# Minibinder variants against the bacterial universal stress protein Usp

Target, Usp: MKILLPVNHSEISSRIIEGLAERIHWLPPGTVTLLHVVDMDRLAYRMIPDFQLEMVSAQAAEAGSVLLEKQAALLREAGFTVELRMETGAPREVIPRIANDENFALLVLGRRSSGEVRDVLFGSVTNHALHRVRCPVLLF

Starting binder, 68 residues: GKTLQDITELAVIFSKLAGPESEKRGLELFSPEGIIAYFYMDRINLIDKDGKKFEYDIKEEKLKEVPN

Here is the predicted structure of the unmutated complex.
């Protein structure tokens, strides 16, 4: 089974990884692809001069690489086969595109829950994915 | 596309991913065919694209249609 698991720097993303690592016995043999999307279209990045933008982009990519390696280590220690991906773009466009074009069998997304139902972190991604992806979506 | 039975089987696999959390567990499974699964301690509730409701009893391993 090919599983696409988008990750970011949030606590929800970390909790999904920990939850999967505790429950490996029920997943069929397959690969988890950890995907980090560097979102350079945010307003703050648009206000940065071009010469600083390249340095900021490189710093964001390095932080994403560190995140991916840390989360991959947790899943690999639990026995998952893990592949890493890093892309640049708008997460709500990149995530469904990769899920469809690369024929993933499952997309895993997170929600904030803790007594408040918030779709904030992946709100637009979740709504967009539910209308566009051709595979099941598991919301954590 | 995936049938109700296919989504039910997938949901049973993922029912073991839910930790000892709140009664609602916080997990939801959505299919592109419009089937939605909700996870509870002892059952999985499913709703198909037409609004028909189903219960899967985890212990008895049986799926049944339930009234709205």
């Amino acid at each position: 089974m090919k599983i696409l698991l988008p990750v970011n720097h949030s606590e929800i993303s970390s909790r999904i990884i920990e939850g999967l690592a505790e429950r490996i016995h029920w997943l069929p043999p397959g690969t988890v692809t950890l995907l980090h999307v560097v979102d350079m279209d945010r307003l703050a990045y648009r206000m940065i001069p071009d010469f600083q933008l390249e340095m900021v982009s490189a710093q964001a990519a390095e932080a994403g690489s560190v995140l991916l390696e840390k989360q991959a280590a947790l899943l690999r220690e639990a026995g998952f086969t893990v592949e890493l991906r890093m892309e640049t773009g708008a997460p709500r466009e990149v995530i469904p595109r990769i899920a469809n074009d690369e024929n993933f069998a499952l997309l895993v997304l997170g929600r904030r829950s803790s007594g408040e139902v918030r779709d904030v972190l992946f709100g637009s991604v979740t709504n967009h994915a539910l209308h566009r992806v051709r595979c099941p979506v598991l919301l954590f | 596309g995936k049938t109700l039975q296919d989504i039910t089987e997938l949901a049973v696999i993922f029912s073991k991913l839910a930790g000892p959390e709140s009664e609602k567990r916080g997990l939801e499974l959505f299919s592109p065919e419009g089937i939605i699964a909700y996870f509870y301690m002892d059952r999985i509730n499913l709703i198909d694209k037409d609004g028909k409701k189903f219960e899967y009893d985890i212990k008895e391993e049986k799926l049944k249609e339930v009234p709205n």

The site centred on a hydrophobic target strand, V137 to F140, with L20, R23 and W26 on a neighbouring helical stretch and R111 and R134 to P136 in loops. The binder's first strand paired with the target strand through backbone hydrogen bonds, while its first helix covered the adjoining surface.

Nothing was measured in a laboratory: all structures were computed, and each effect was judged from a model's assessment of the interface. Each round modified the best design so far, called the parent sequence.

Round 1. L27I and P32E: predicted binding deteriorated versus the parent sequence. Binder L27, in the first strand, had rested on target F140, and P32, in the following loop, on target R134 to P136. The variant could not be placed reliably, leaving the responsible mutation unclear.

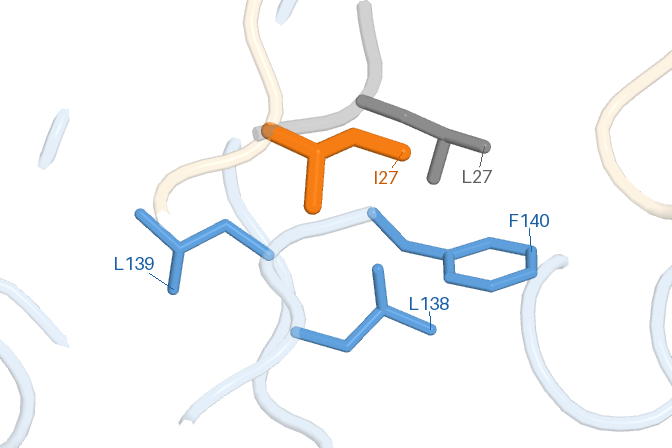
L27I overlaid on the parent pose near target L138, L139 and F140, with the old side chain gray, the new one orange and target residues blue. The close-ups each come from a single predicted structure, whose polar contacts are dashed; some don't hold up in repeat predictions, and the text doesn't count them.

Round 2. Versus the parent sequence, K16Q with L17A was predicted to bind worse. In the binder's first helix, K16 had touched target W26, and L17 target L20, R23 and F140. No dependable complex emerged; alanine may have been too small to cover this patch.

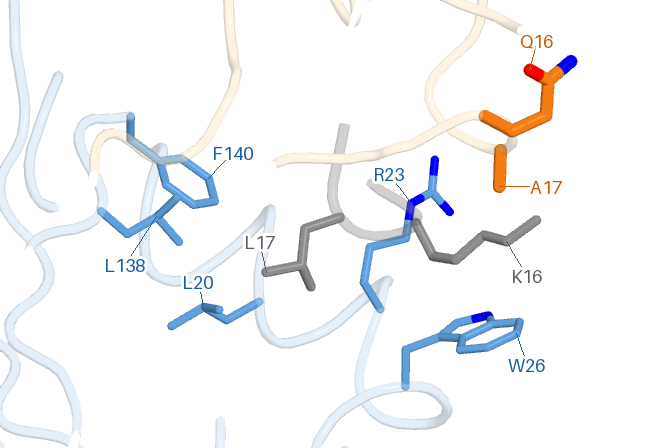
L17A and K16Q overlaid on the parent pose near target L20, R23, W26 and F140.

Round 3. A18P and P32E in the binder weakened predicted binding to the target. Binder loop residue A18 had lacked a steady contact, whereas P32 had met the target's R134 loop. Placement was uncertain, and either adding or removing a proline could have disturbed the backbone.

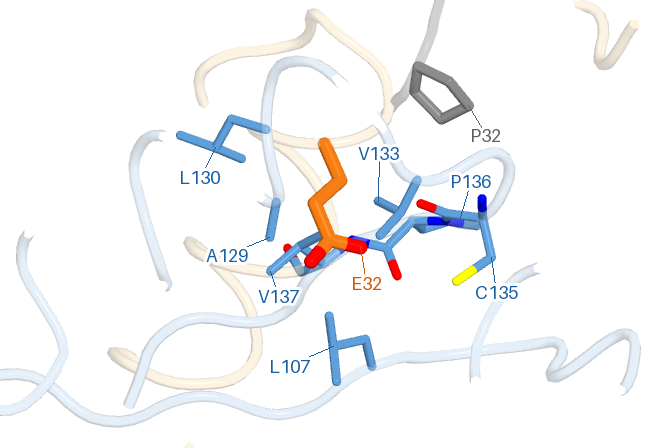
P32E overlaid on the parent pose near target V133, C135 and P136.

Round 4. F30W and P32M: modelled binding fell below that of the parent sequence. Binder strand residue F30 had packed against target L130 and L139 and paired its backbone with target V137. Tryptophan may have been too bulky, but the uncertain structure and accompanying loop mutation prevented attribution.

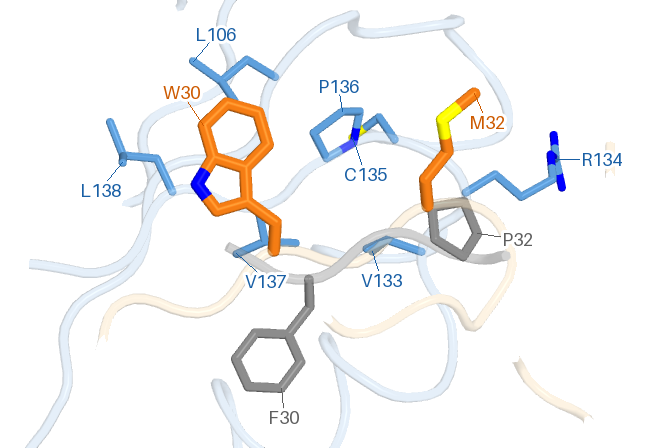
F30W and P32M near target L106 and V133 to L138.

Round 5. Relative to the parent sequence, P20E with E28M was expected to bind less well. Binder P20, in the second helix, had no persistent target contact. Methionine could not preserve the salt bridge from binder E28 to target R111, a possible cause, although the new contacts were unresolved.

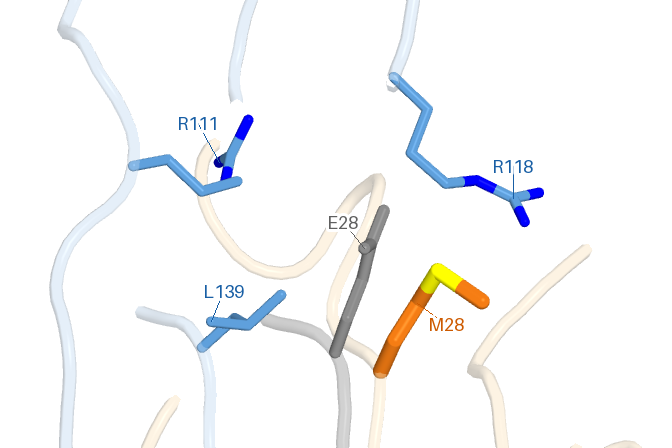
E28M near target R111, R118 and L139.

Round 6. F30L in the binder reduced predicted binding. No reliable arrangement was obtained. Leucine remained hydrophobic, suggesting that the surface at target L130 and L139 favored phenylalanine's size or flat ring. The starting design remained the parent sequence.

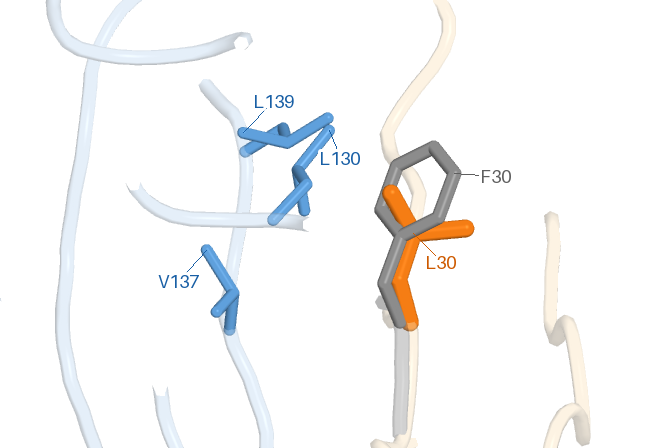
F30L near target L130, V137 and L139.

Round 7. F14L and E28Y: predicted binding improved greatly over the parent sequence. Binder Y28 exchanged the salt bridge for packing against target R111, V117 and V120, retaining the backbone bond to target L139. Binder helix residue L14 kept target L106 and L138 and touched W26 instead of L27. Binder L10 also reached target M1, and binder R25 gained a backbone hydrogen bond to target R111, despite their like charges. Aromatic coverage of the valines plausibly helped, but neither mutation was tested alone. Both were carried forward.

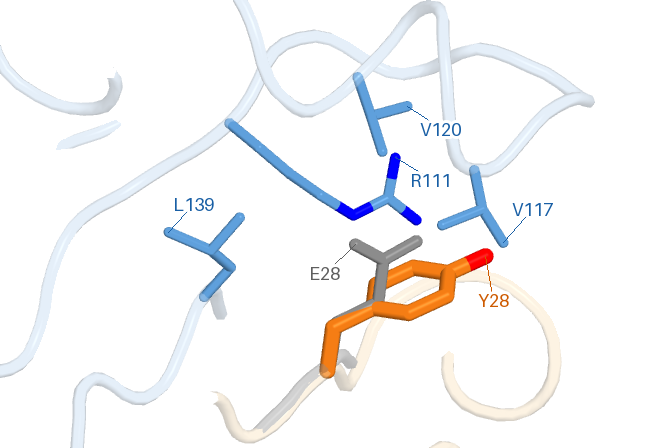
E28Y near target R111, V117, V120 and L139.

Round 8. Versus the parent sequence, L29V with P32K was predicted to bind far worse. Binder strand residue L29 had lain against target L138. The variant's position was uncertain; valine may have fallen short, or lysine may have been repelled by target R134.

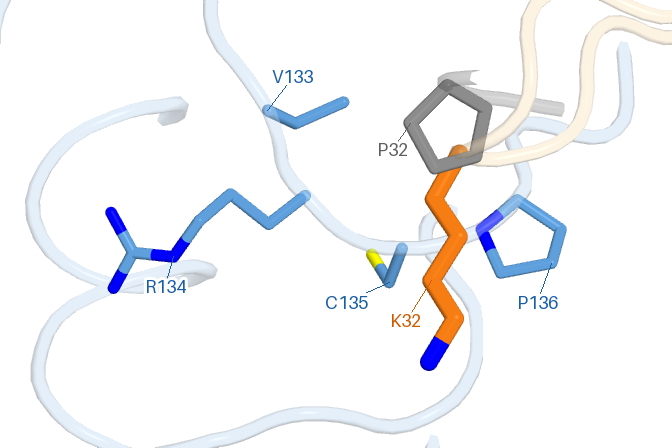
P32K overlaid on the parent pose near target V133 to P136.

Round 9. K2Y and Y28W in the binder strengthened predicted binding. Binder loop residue K2 had no steady contact in this parent, whereas Y2 packed against target C135 and P136. Binder W28 kept target R111, V117 and the L139 backbone bond, but lost V120. Binder R25 lost its hydrogen bond to target R111, and binder P32 left target P136. The added loop packing may have outweighed these losses. Both mutations were retained.

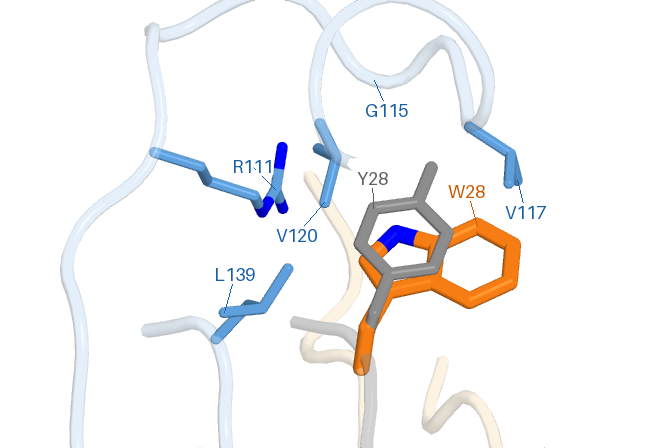
Y28W near target R111, V117, V120 and L139.

Round 10. L17Y and W28Y: computed binding deteriorated sharply versus the parent sequence. Binder position 17 lost target L20, R23 and F140, including a backbone hydrogen bond to R23, and instead met target W26, which binder K16 no longer touched. Contacts at binder position 28 were unchanged, making the helix mutation the likelier cause.

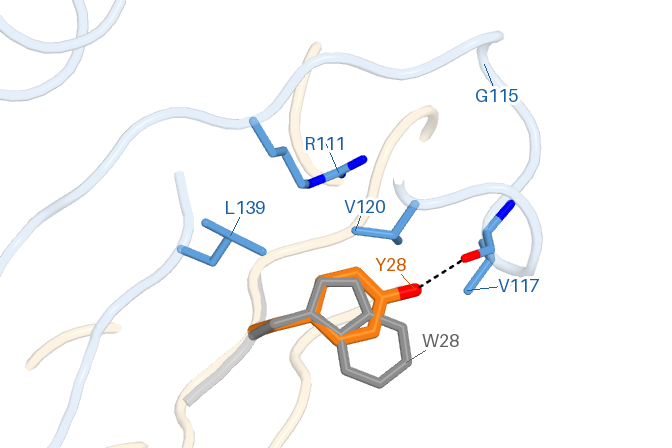
W28Y near target R111, V117, V120 and L139.

Round 11. Compared with the parent sequence, G26P was predicted to bind better. This binder loop position kept its backbone hydrogen bond to target R111. Binder R25 gained packing on R111 as binder W28 lost it, and also hydrogen-bonded to the backbone of target F140. Proline may have stiffened the approach to the first strand, and it was carried forward.

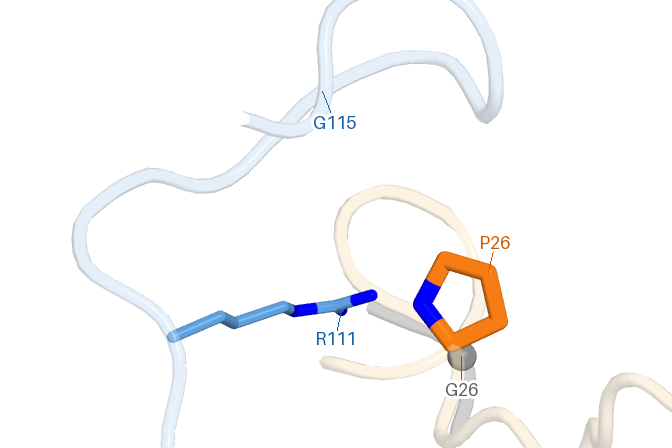
G26P near target R111 and G115.

Round 12. W28M and P32L in the binder greatly weakened predicted binding. Binder W28 had covered target V117, and P32 target R134 and C135. No trustworthy complex resulted; flexible hydrophobic chains were perhaps poor substitutes for one or both rings.

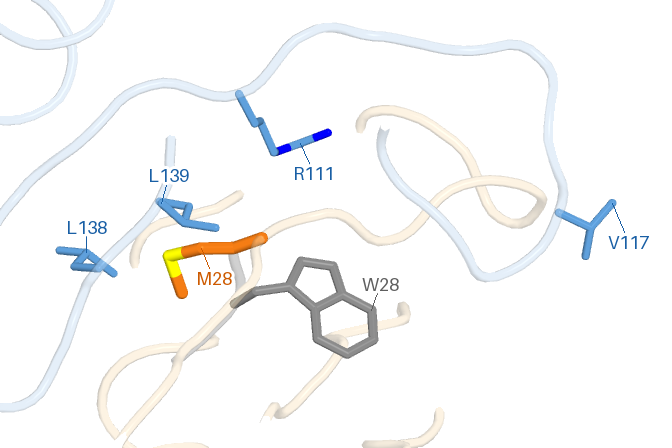
W28M near target R111, V117, L138 and L139.

Round 13. Y2L and P26A: modelled binding dropped far below that of the parent sequence. The binder lost the aromatic ring on target C135 and P136 and the proline beside target R111. Reduced packing or a looser loop could have been responsible, but the new contacts could not be established.

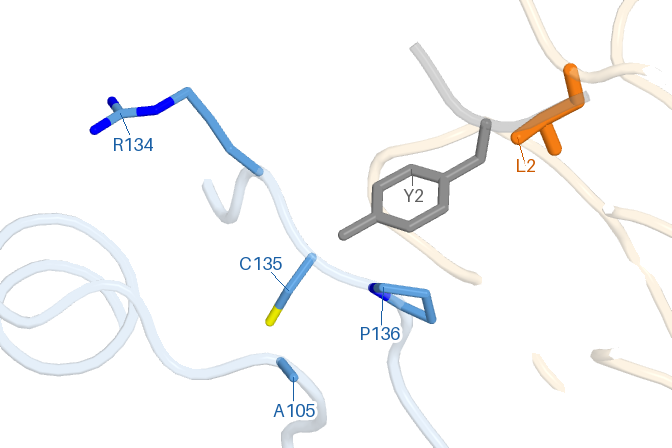
Y2L overlaid on the parent pose near target R134, C135 and P136.

Round 14. Against the parent sequence, Y2W with L14W was expected to bind much worse. Binder W2 kept target P136 but lost C135. Binder W14 kept target L106 and L138, exchanging W26 for I3, L20 and L27, while binder I13 reached target P28. These broader contacts did not explain the decline, though crowding was possible.

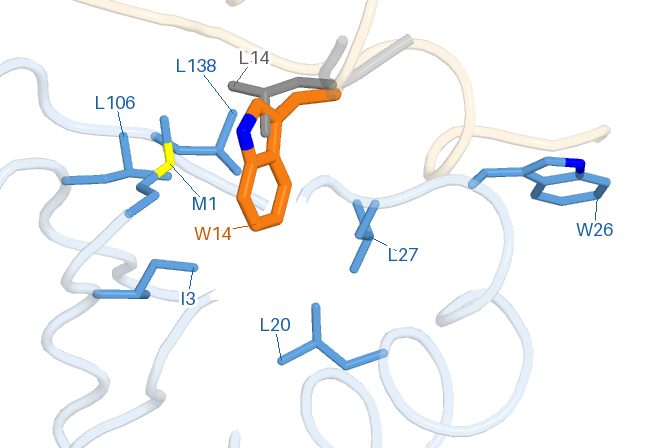
L14W near target I3, L20, W26, L27, L106 and L138.

Round 15. L17I and P32E in the binder sharply reduced predicted binding. Binder L17 had contacted target L20, I24, W26 and F140, with a backbone hydrogen bond to R23. Placement was unreliable. Isoleucine's branching may have fitted poorly, but losing the binder's loop proline could also have sufficed.

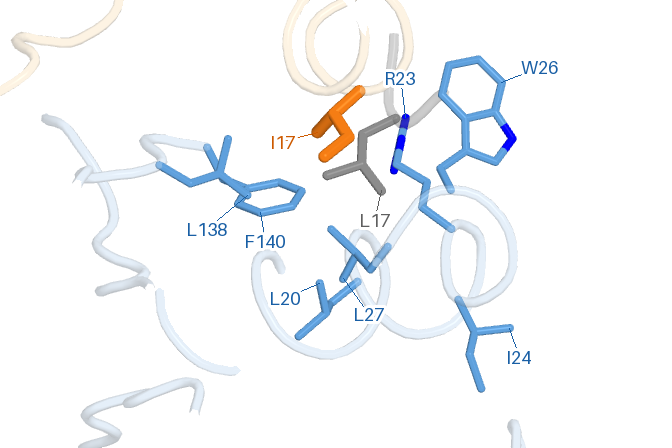
L17I near target L20, R23, I24, W26 and F140.

Round 16. K16H and F39I: predicted binding improved over the parent sequence. Binder H16 stayed on target W26, while I39, in the second strand, only grazed target L138, where phenylalanine had packed. Binder I13, L17 and W28 gained target P28, L27 and R111, respectively. Ring-to-ring packing or room freed by isoleucine may have let the interface settle. Both mutations were kept.

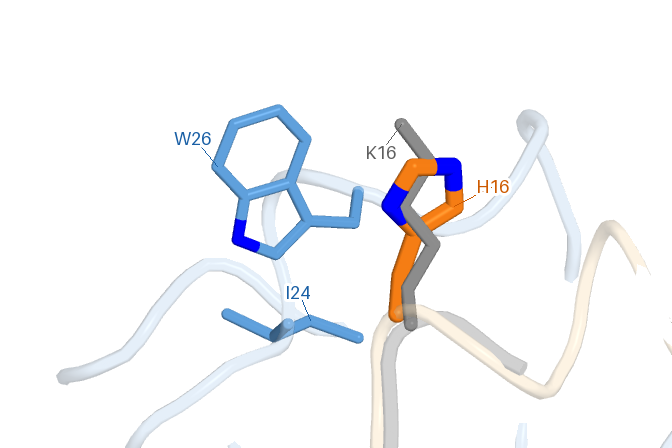
K16H near target I24 and W26.

Round 17. Versus the parent sequence, H16M with F30W was predicted to bind far worse. Binder H16 had touched target W26, and F30 had nestled among target V117, F122, L130 and L139. The model found no convincing arrangement. Tryptophan may have overfilled that space, although its effect was again not isolated.

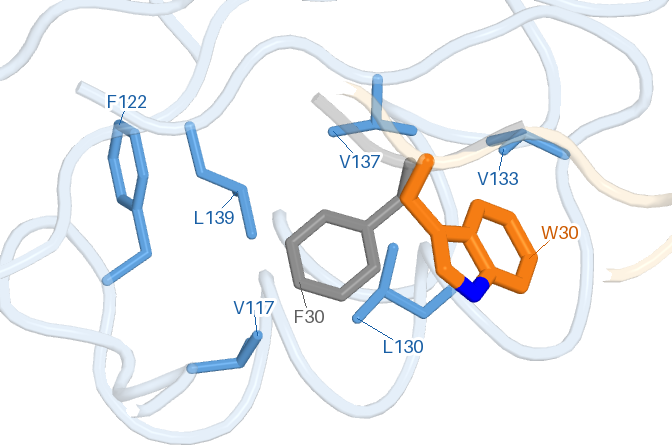
F30W near target V117, F122, L130 and L139.

Round 18. P32M in the binder greatly weakened predicted binding. Proline had sat against target R134 and C135, and the variant could not be positioned with confidence. This single mutation suggested that proline's compact shape or backbone restraint mattered, consistent with every earlier replacement there.

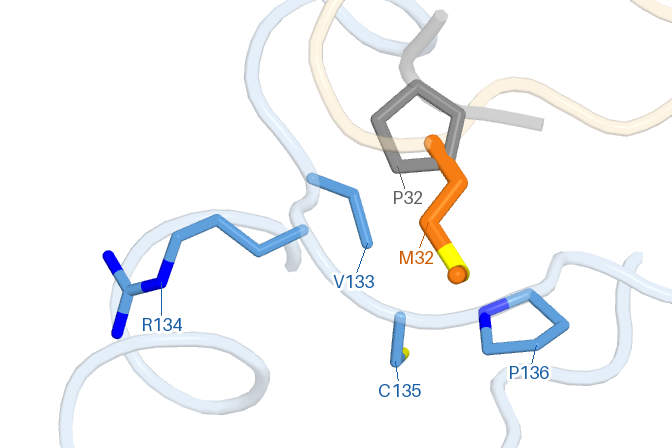
P32M near target V133 to P136.

The best design came from round 16 and carried K2Y, F14L, K16H, G26P, E28W and F39I. It had a confidently modelled interface and was predicted to bind far better than the start.

Final binder: GYTLQDITELAVILSHLAGPESEKRPLWLFSPEGIIAYIYMDRINLIDKDGKKFEYDIKEEKLKEVPN

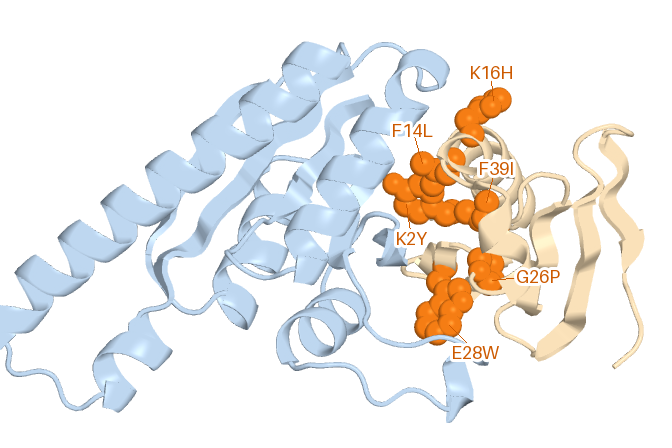
The final complex, with the target pale blue, the binder pale orange and side chains differing from the start as orange spheres.

Overall, the predictions favored a binder strand paired with target V137 and L139 and lined with hydrophobic side chains. Binder position 28 suited an aromatic ring, with the final tryptophan covering target R111, V117, V120 and F122. Position 30 favored phenylalanine against target L130 and L139, while binder L27 and L29 together covered target L138 and F140.

In the binder helix, the preferred combination placed L14 on target L106 and L138, H16 on target W26, and L17 on target L20 and L27. In the binder loops, the predictions favored tyrosine at 2, against target C135 and P136, and prolines at 26 and 32. They argued against replacing either proline, resizing F30, shortening L29, or adding bulky rings at binder positions 14 and 17. Only the preferences at 26, 30 and 32 had support from single mutations; the others were inferred from pairs.